Much of this site is nonpolar: a helix rich in leucine and isoleucine lies beside a stretch of strand, with charged side chains nearby. A binder has to cover that uneven surface while offering partners to the polar groups it takes away from water. The target is a FeoA-like domain-containing protein of a ferrous iron transporter from unclassified Gammaproteobacteria, and the binder is a nanobody. All structures and binding effects described here are computed, and none has been measured at the bench.

The target sequence is: MTLAELKKDQKARIKKINLENPNMIRLMILGLVEDAEIGFISASLGGDPIEFDLYGSAISLRKSEAQEFQVEII

The starting nanobody is: EVQLVESGGGLVQAGGFLRLSCELRGSIFSAYGYAWFRQAPGKEREFVAGMTRNGYSFEFVKGRFTISRDNAKSTVYLQMSSLKPEDTAIYFCARFGYRGPISLGEIDEYWGRGTQVTVSS

Structure prediction before any mutation:
């Protein structure tokens, strides 16, 4: 499943990142790396952007960005 | 004013090594992620190595380049080994963080001016 499919009260671990998209490098530098734990906070109207918890900090991603991360529910 | 100052570039023979330095001035060093990019003549800028604010590192020049940091000196390093002529490029240091309120989701980027690395055959 992708990070864009994470729902209320769910947490996940990042397993794979599409590195062919150069924008993913920037998100990885911000902390969205393999085995990072990430939780759902909220989604804006229309479901984009989506707000996640990354180690106590909030980060917003567009749905198209979140779709580039494969995750595993934990 | 936030500044990234690269140093350590120069001319080196193939098989050699260099250590590039990137000093952050005018801001808190430990709060951000850092990366090295490079741009060869006539080519697009490409990612070399990066490090998250909590110290996770990753490199695309497998086995030859290593990123590290020294928080006390507000400095990021790129250790380059087994250099090849195709490594000839301008090497840029960059800092990444979030810009403004979370709802905007924008990445805040600062770039250095670059340091030239030239590897002769």
């Amino acid at each position: 499943m992708t990070l864009a499919e994470l729902k209320k009260d769910q947490k996940a671990r990042i397993k794979k990142i599409n590195l062919e998209n150069p924008n993913m490098i920037r998100l990885m530098i911000l902390g969205l790396v393999e085995d990072a734990e990430i939780g759902f906070i909220s989604a804006s109207l229309g479901g984009d952007p989506i707000e996640f918890d990354l180690y106590g900090s909030a980060i917003s991603l567009r749905k198209s960005e979140a779709q580039e991360f494969q995750v595993e529910i934990i | 004013e936030v500044q990234l100052v690269e140093s350590g570039g120069g001319l080196v023979q193939a098989g050699g090594f260099l250590r590039l330095s990137c000093e952050l001035r005018g801001s808190i060093f430990s709060a951000y992620g850092y990366a090295w990019f490079r741009q060869a003549p006539g080519k697009e800028r490409e990612f070399v190595a990066g490090m998250t604010r909590n110290g996770y590192s990753f490199e695309f020049v497998k086995g030859r380049f290593t990123i590290s940091r020294d928080n006390a000196k507000s400095t990021v390093y790129l250790q380059m080994s087994s250099l090849k002529p195709e490594d000839t490029a301008i090497y840029f240091c960059a800092r990444f963080g979030y810009r403004g309120p979370i709802s905007l989701g924008e990445i805040d980027e600062y770039w250095g001016r670059g340091t030239q690395v030239t590897v002769s055959s």

Numbering runs sequentially along each chain rather than following an antibody scheme. Every substitution is in the nanobody, and each step is compared with the parent sequence, the best design up to that point.

What happens when G97H, I102L and E109W are combined in CDR3? Gly97 grazes the target's Leu30, Ile102 rests against its Ile59, and Glu109 forms a salt bridge with its Arg26. The set is expected to reduce affinity greatly and is dropped. No reliable pose emerges; the missing charge pair and the added bulk are both plausible causes.

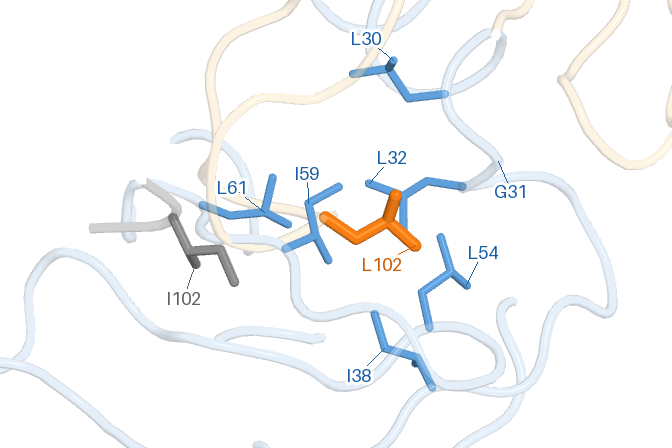
I102L is overlaid on the parent pose near target Leu30, Ile59 and Leu61, with the old side chain gray, the new one orange and target residues blue. Throughout, dashed lines are the polar contacts of just the one model drawn; the text follows the consensus of the predictions, so the two can differ.

How does the nanobody respond to G33A, A35I and F58T? Gly33 brushes the target's Ile29, Ala35 sits against it, and Phe58 covers it along with Met28. A large reduction in affinity is expected, so the parent stays. The complex cannot be modelled with confidence, perhaps because the substitutions crowd one side of Ile29 while uncovering another.

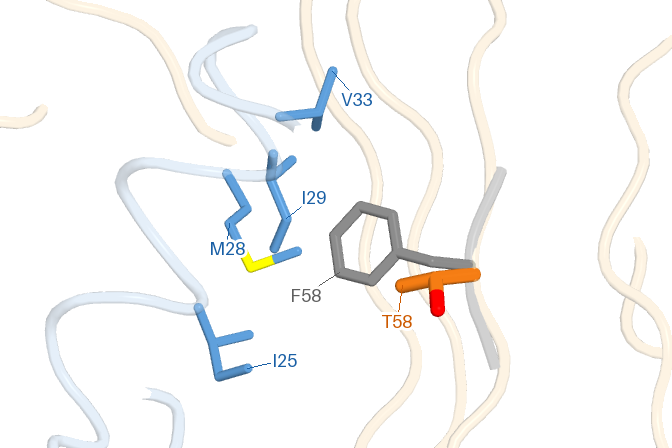
F58T is overlaid on the parent pose beside target Ile25, Met28, Ile29 and Val33.

What about Y34W, A35V and Y56L? Tyr34 lies at the fringe of the target's Ile29, Ala35 meets it directly, and Tyr56 leans on target Val33. These too are expected to reduce affinity sharply and are discarded. With no trustworthy pose the cause is uncertain, although Ala35 has again been enlarged.

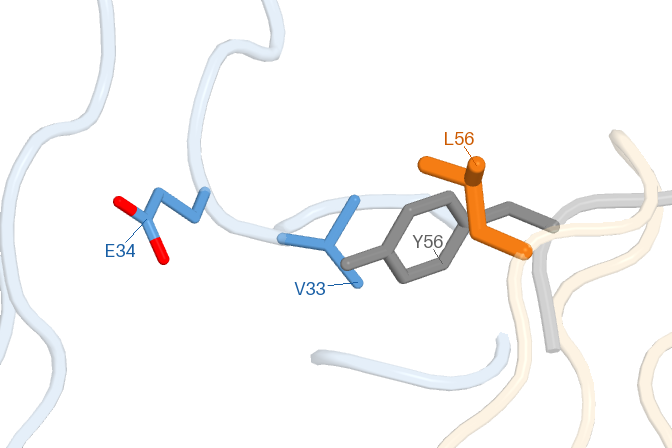
Y56L is shown with target Val33 and Glu34.

Suppose the substitutions are T52E, G97N and I102V? Thr52 contacts the target's Ile29 and Gly31, Gly97 skims its Leu30, and Ile102 meets its Ile59. Expected affinity falls steeply, no dependable pose is found, and the parent is retained. A carboxylate beside nonpolar Ile29 could be costly, but it is not tested alone.

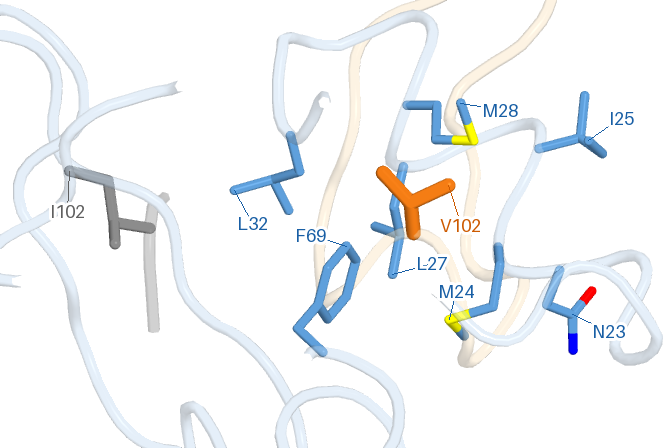
I102V is overlaid on the parent pose, with target Asn23, Met24, Leu27 and Met28 among the residues drawn.

Where do Y56L, F58Y and G97E lead? Tyr56 touches the target's Val33, Phe58 its Met28 and Ile29, and Gly97 the edge of its Leu30. The trio is expected to reduce affinity substantially and is set aside. The pose is unresolved; new polar groups near a greasy helix are one possible reason.

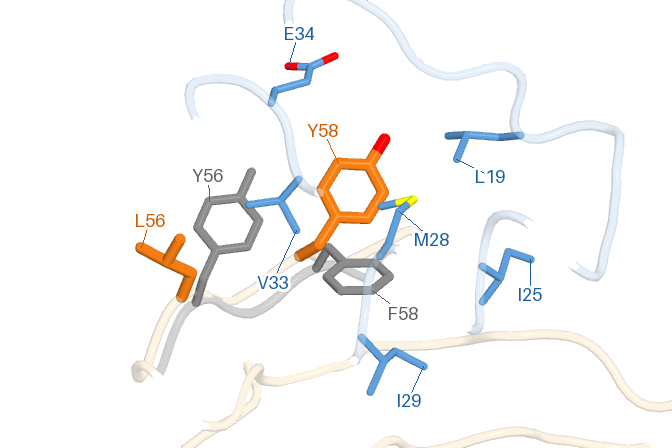
F58Y and Y56L are shown with target Met28, Ile29, Val33 and Glu34.

What does I102S do by itself, given that Ile102 lies against the target's Ile59? Affinity is expected to stay about the same, and isoleucine is kept. Ser102 makes no lasting contact, but the nanobody's Leu104 now reaches target Pro49, suggesting that the loop can rearrange to compensate.

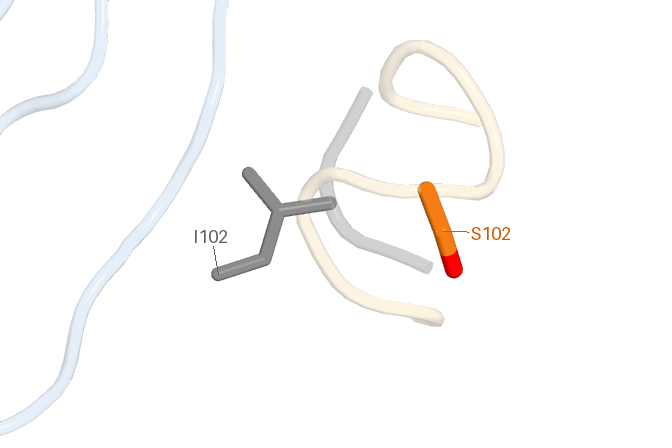
I102S is shown with the old binder overlaid on the new pose and no target residue near enough to draw.

What follows from N54F, at a CDR2 position where asparagine has no stable contact? This substitution is expected to enhance affinity and enters the parent sequence. Phe54 settles against the target's Gly31, Leu54 and Tyr55, while the neighboring nanobody Arg53 trades its hydrogen bond with target Ser57 for one with the Leu30 backbone. The ring probably helps by burying nonpolar surface that asparagine left unused.

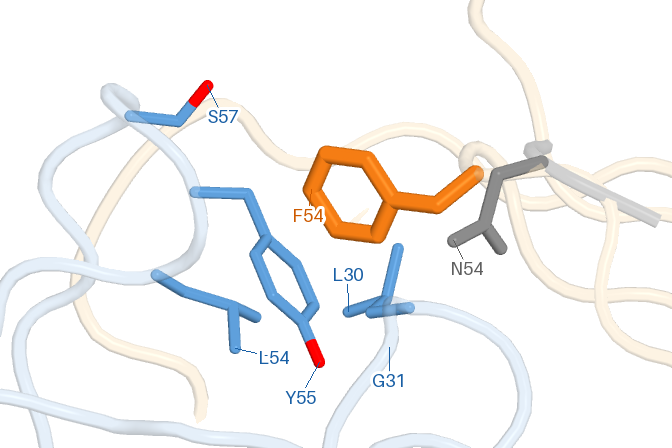
N54F is shown with target Gly31, Leu54, Tyr55 and Ser57.

How do F54N, F96Y and E109I fare? Phe54 holds the patch just described, Phe96 starts out against the target's Arg26 and Ile29, and Glu109 pairs with Arg26. They are expected to reduce affinity severely, yield no credible pose and are not kept. Reversing the previous step probably contributes, as may losing the salt bridge.

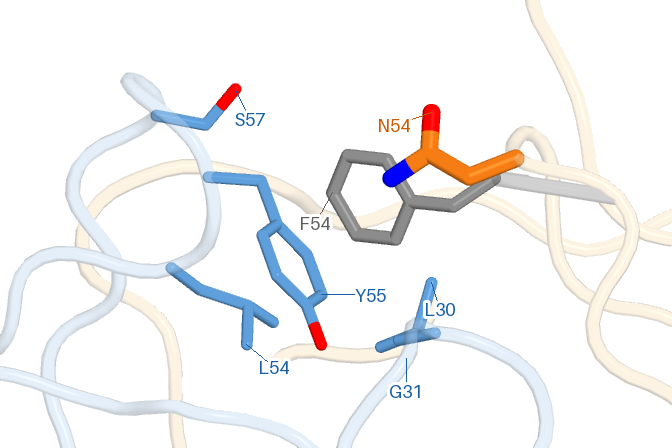
F54N is overlaid on the parent pose near target Gly31, Leu54 and Tyr55.

What is the effect of G33S, Y56F and F58I? Gly33 only brushes the target's Ile29, Tyr56 now lacks a steady partner, and Phe58 spans target Met28, Ile29 and Val33. Together they are expected to enhance affinity, and all are carried forward. Ser33 touches Ile29 and hydrogen-bonds to its backbone, Phe56 meets target Tyr55, and Ile58 retains Met28 and Val33. In the framework, Phe37 gains target Ile25 and Phe47 gains Met28, while Arg53 regains its bond to target Ser57. The helix seems to seat more closely, though no single substitution can be credited.

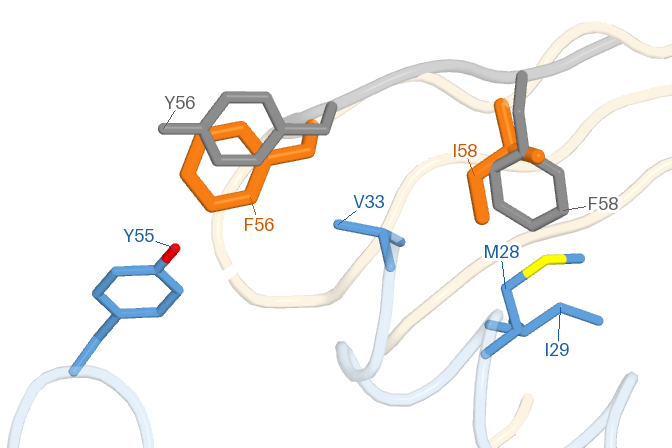
F58I and Y56F are shown with target Met28, Ile29, Val33 and Tyr55.

Now what of F54D, F56L and G105I? Phe54 contacts the target's Gly31, Leu54, Tyr55 and Ser57, Phe56 shares Tyr55, and Gly105 grazes target Ser60. The expected reduction in affinity is large, leaving the parent in place. Leu56 shifts to target Val33 and Ile105 reaches Ile59 and Ser60, but Asp54 holds nothing. The recently gained framework contacts disappear, as does Arg53's bond to the target backbone. A charged group probably suits Phe54's largely nonpolar patch poorly.

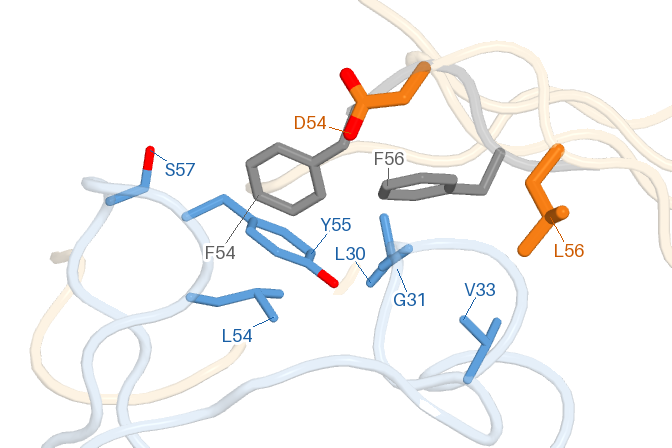
F54D and F56L are shown with target Gly31, Val33, Leu54 and Tyr55.

What would A35L and T52Y do? Ala35 and Thr52 both touch the target's Ile29, and Thr52 also meets its Gly31. The pair is expected to reduce affinity drastically and is abandoned. No convincing pose results, consistent with too little room for large side chains around Ile29.

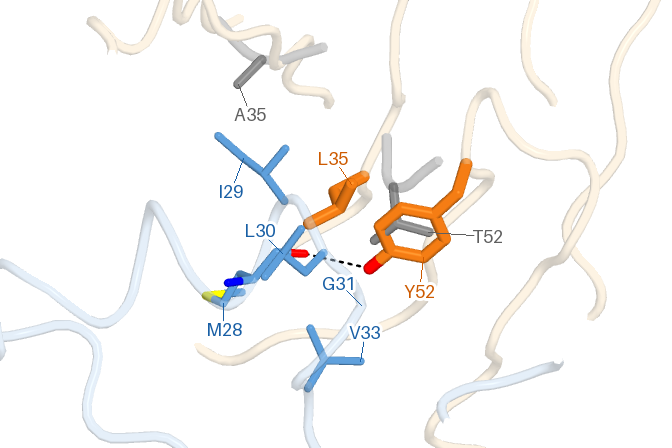
T52Y and A35L are shown with target Met28, Ile29, Leu30 and Gly31.

Does S103K matter, when Ser103 makes only glancing contact with the target's Pro49 and Ser60? It is expected to reduce affinity, so serine stays. Lys103 still just grazes Ser60, and the nanobody's Phe47 loses target Met28. These contacts offer no clear explanation.

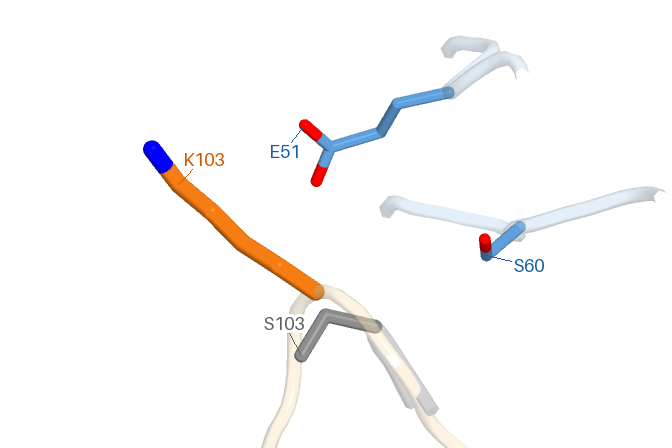
S103K is shown with target Glu51 and Ser60.

What comes of S33Y, where serine touches the target's Ile29 and bonds to its backbone? Expected affinity drops heavily, and the substitution is rejected. No reliable pose remains. Since glycine and serine both fit here, tyrosine is probably too large, and its hydroxyl would reach too far to make serine's bond.

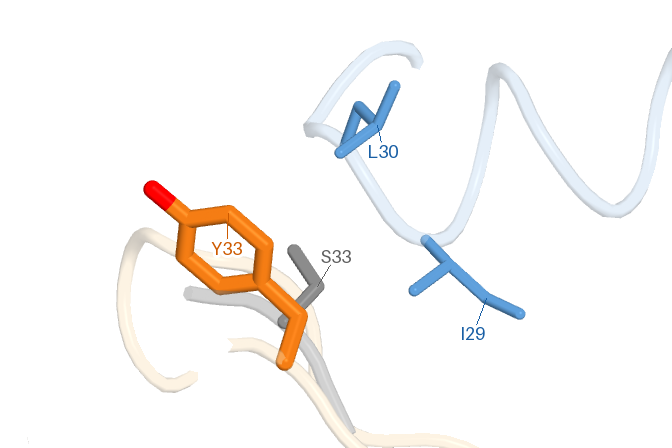
S33Y is shown with target Ile29 and Leu30.

How does CDR3 take P101G and S103G? Pro101 has no regular partner, and Ser103 skims the target's Pro49 and Ser60. The pair is expected to enhance affinity and joins the parent sequence. Gly101 brushes Ser60, and Gly103 forms a backbone-to-backbone hydrogen bond with it. The nanobody's Ile102 gains target Pro49 and Arg62, and its Leu104 gains target Asn23. Glycine's conformational freedom may let the loop lie along the strand.

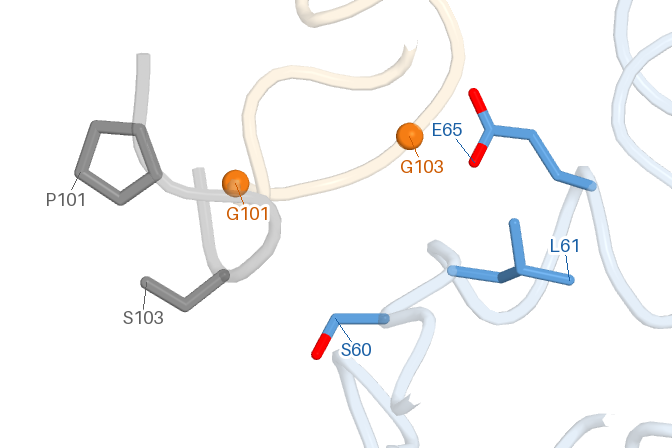
S103G and P101G are shown near target Ser60, Leu61 and Glu65, with the old binder overlaid on the new pose.

What results from R53L and F54R? Arg53 hydrogen-bonds to the backbone of the target's Leu30, and Phe54 covers its Gly31, Leu54, Tyr55 and Ser57. They are expected to reduce affinity considerably, and neither is kept. Leu53 has no stable partner, Arg54 holds only Tyr55, and the nanobody's Phe37, Phe47 and Phe56 each lose a contact. Leucine's side chain cannot donate a hydrogen bond, and arginine probably covers the patch less well than a ring.

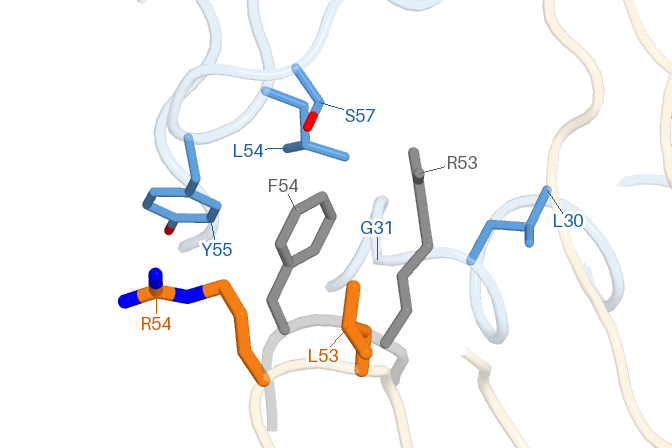
F54R and R53L are shown with target Leu30, Gly31, Leu54, Tyr55 and Ser57.

What do I102V, L104V and G105S bring? Ile102 touches the target's Pro49 and Arg62; Leu104 contacts its Asn23, Leu27 and Glu65, with a backbone hydrogen bond to Glu65; Gly105 has no steady contact. An enhancement in affinity is expected, and the set is adopted. Val102 adds target Ser60 and Leu61, Val104 keeps leucine's contacts, and Ser105 remains unengaged. Shorter side chains may let the loop sit closer. I102V also appeared in a discarded set, but with different companions and a different parent.

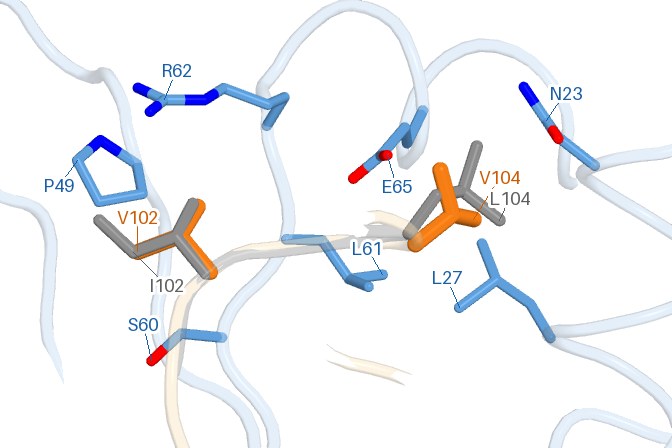
L104V and I102V are shown with target Asn23, Leu27, Pro49, Ser60, Leu61, Arg62 and Glu65.

How do F54N, I58Y and Y98T play out? Phe54 occupies its patch around the target's Tyr55, and Ile58 meets target Met28 and Val33. Tyr98 lies against target Leu30 and Ile59 and bonds to the Ser60 backbone. Expected affinity is much reduced, so the parent stands. Tyr58 adds hydrogen bonds to the Met28 and Ile29 backbone, but Asn54 and Thr98 only graze Tyr55 and Leu30, respectively. Phe47 loses Met28, and Arg53 its backbone bond. Removing two well-placed rings probably outweighs the new bonds.

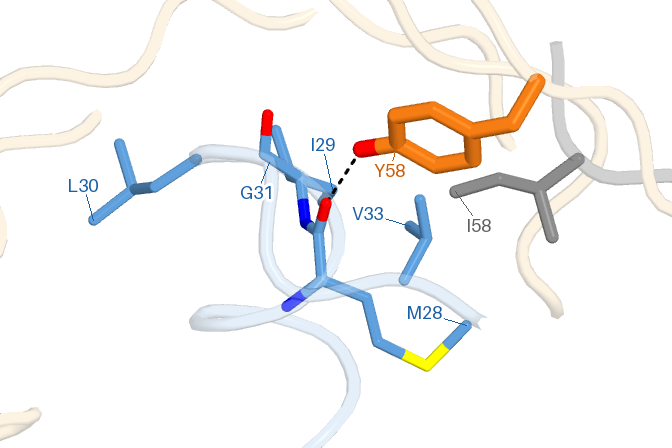
I58Y is shown with target Met28, Ile29 and Val33.

What does I107V change, with Ile107 resting on the target's Arg26 and Leu30? No appreciable shift in affinity is expected, and isoleucine stays. Val107 keeps Leu30 and gives up Arg26, which the nanobody's Val104 picks up, possibly offsetting the loss.

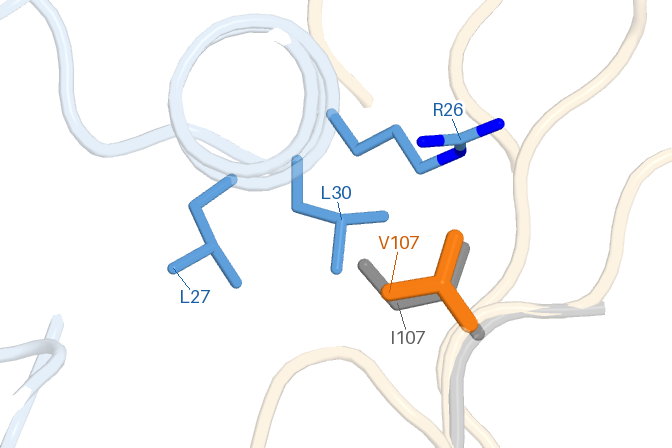
I107V is shown with target Arg26, Leu27 and Leu30.

The best design overall carries G33S, N54F, Y56F, F58I, P101G, I102V, S103G, L104V and G105S. Its interface is modelled with confidence, and it is expected to have much greater affinity than the starting nanobody.

Its sequence is: EVQLVESGGGLVQAGGFLRLSCELRGSIFSAYSYAWFRQAPGKEREFVAGMTRFGFSIEFVKGRFTISRDNAKSTVYLQMSSLKPEDTAIYFCARFGYRGGVGVSEIDEYWGRGTQVTVSS

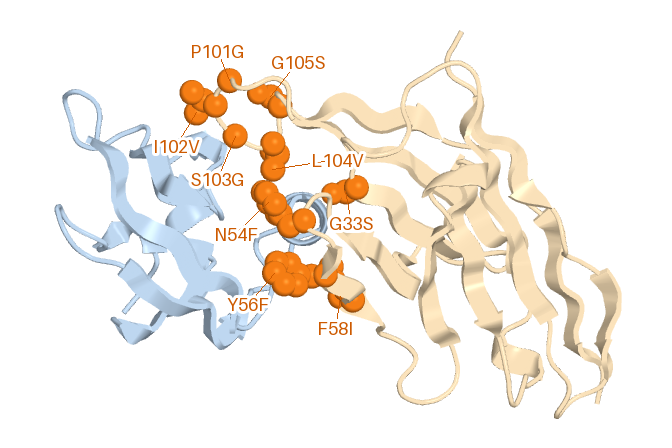
The whole final complex is shown with the target pale blue, the binder pale orange and the side chains that differ from the start as orange spheres.

The predictions favor a binder that encloses the target's helix around Ile29, with small residues at nanobody positions 33, 35 and 52 and nonpolar support from Phe37, Phe47, Ile58, Phe60 and Phe96. They favor an aromatic ring at 54 over target Gly31, Leu54 and Tyr55, with Phe56 alongside. Ser33, Arg53 and Tyr98 supply hydrogen bonds to the target backbone, and Glu109 pairs with target Arg26. In CDR3, glycines at 101 and 103 and valines at 102 and 104 suit the surface around target Ser60 and Glu65, while 107 accepts isoleucine or valine. The predictions disfavor bulk at 33 and lysine at 103. Less certainly, because these changes came in groups, they also argue against enlarging 35, 52 or 97, putting a charge at 54, and giving up Arg53, Tyr98 or Glu109.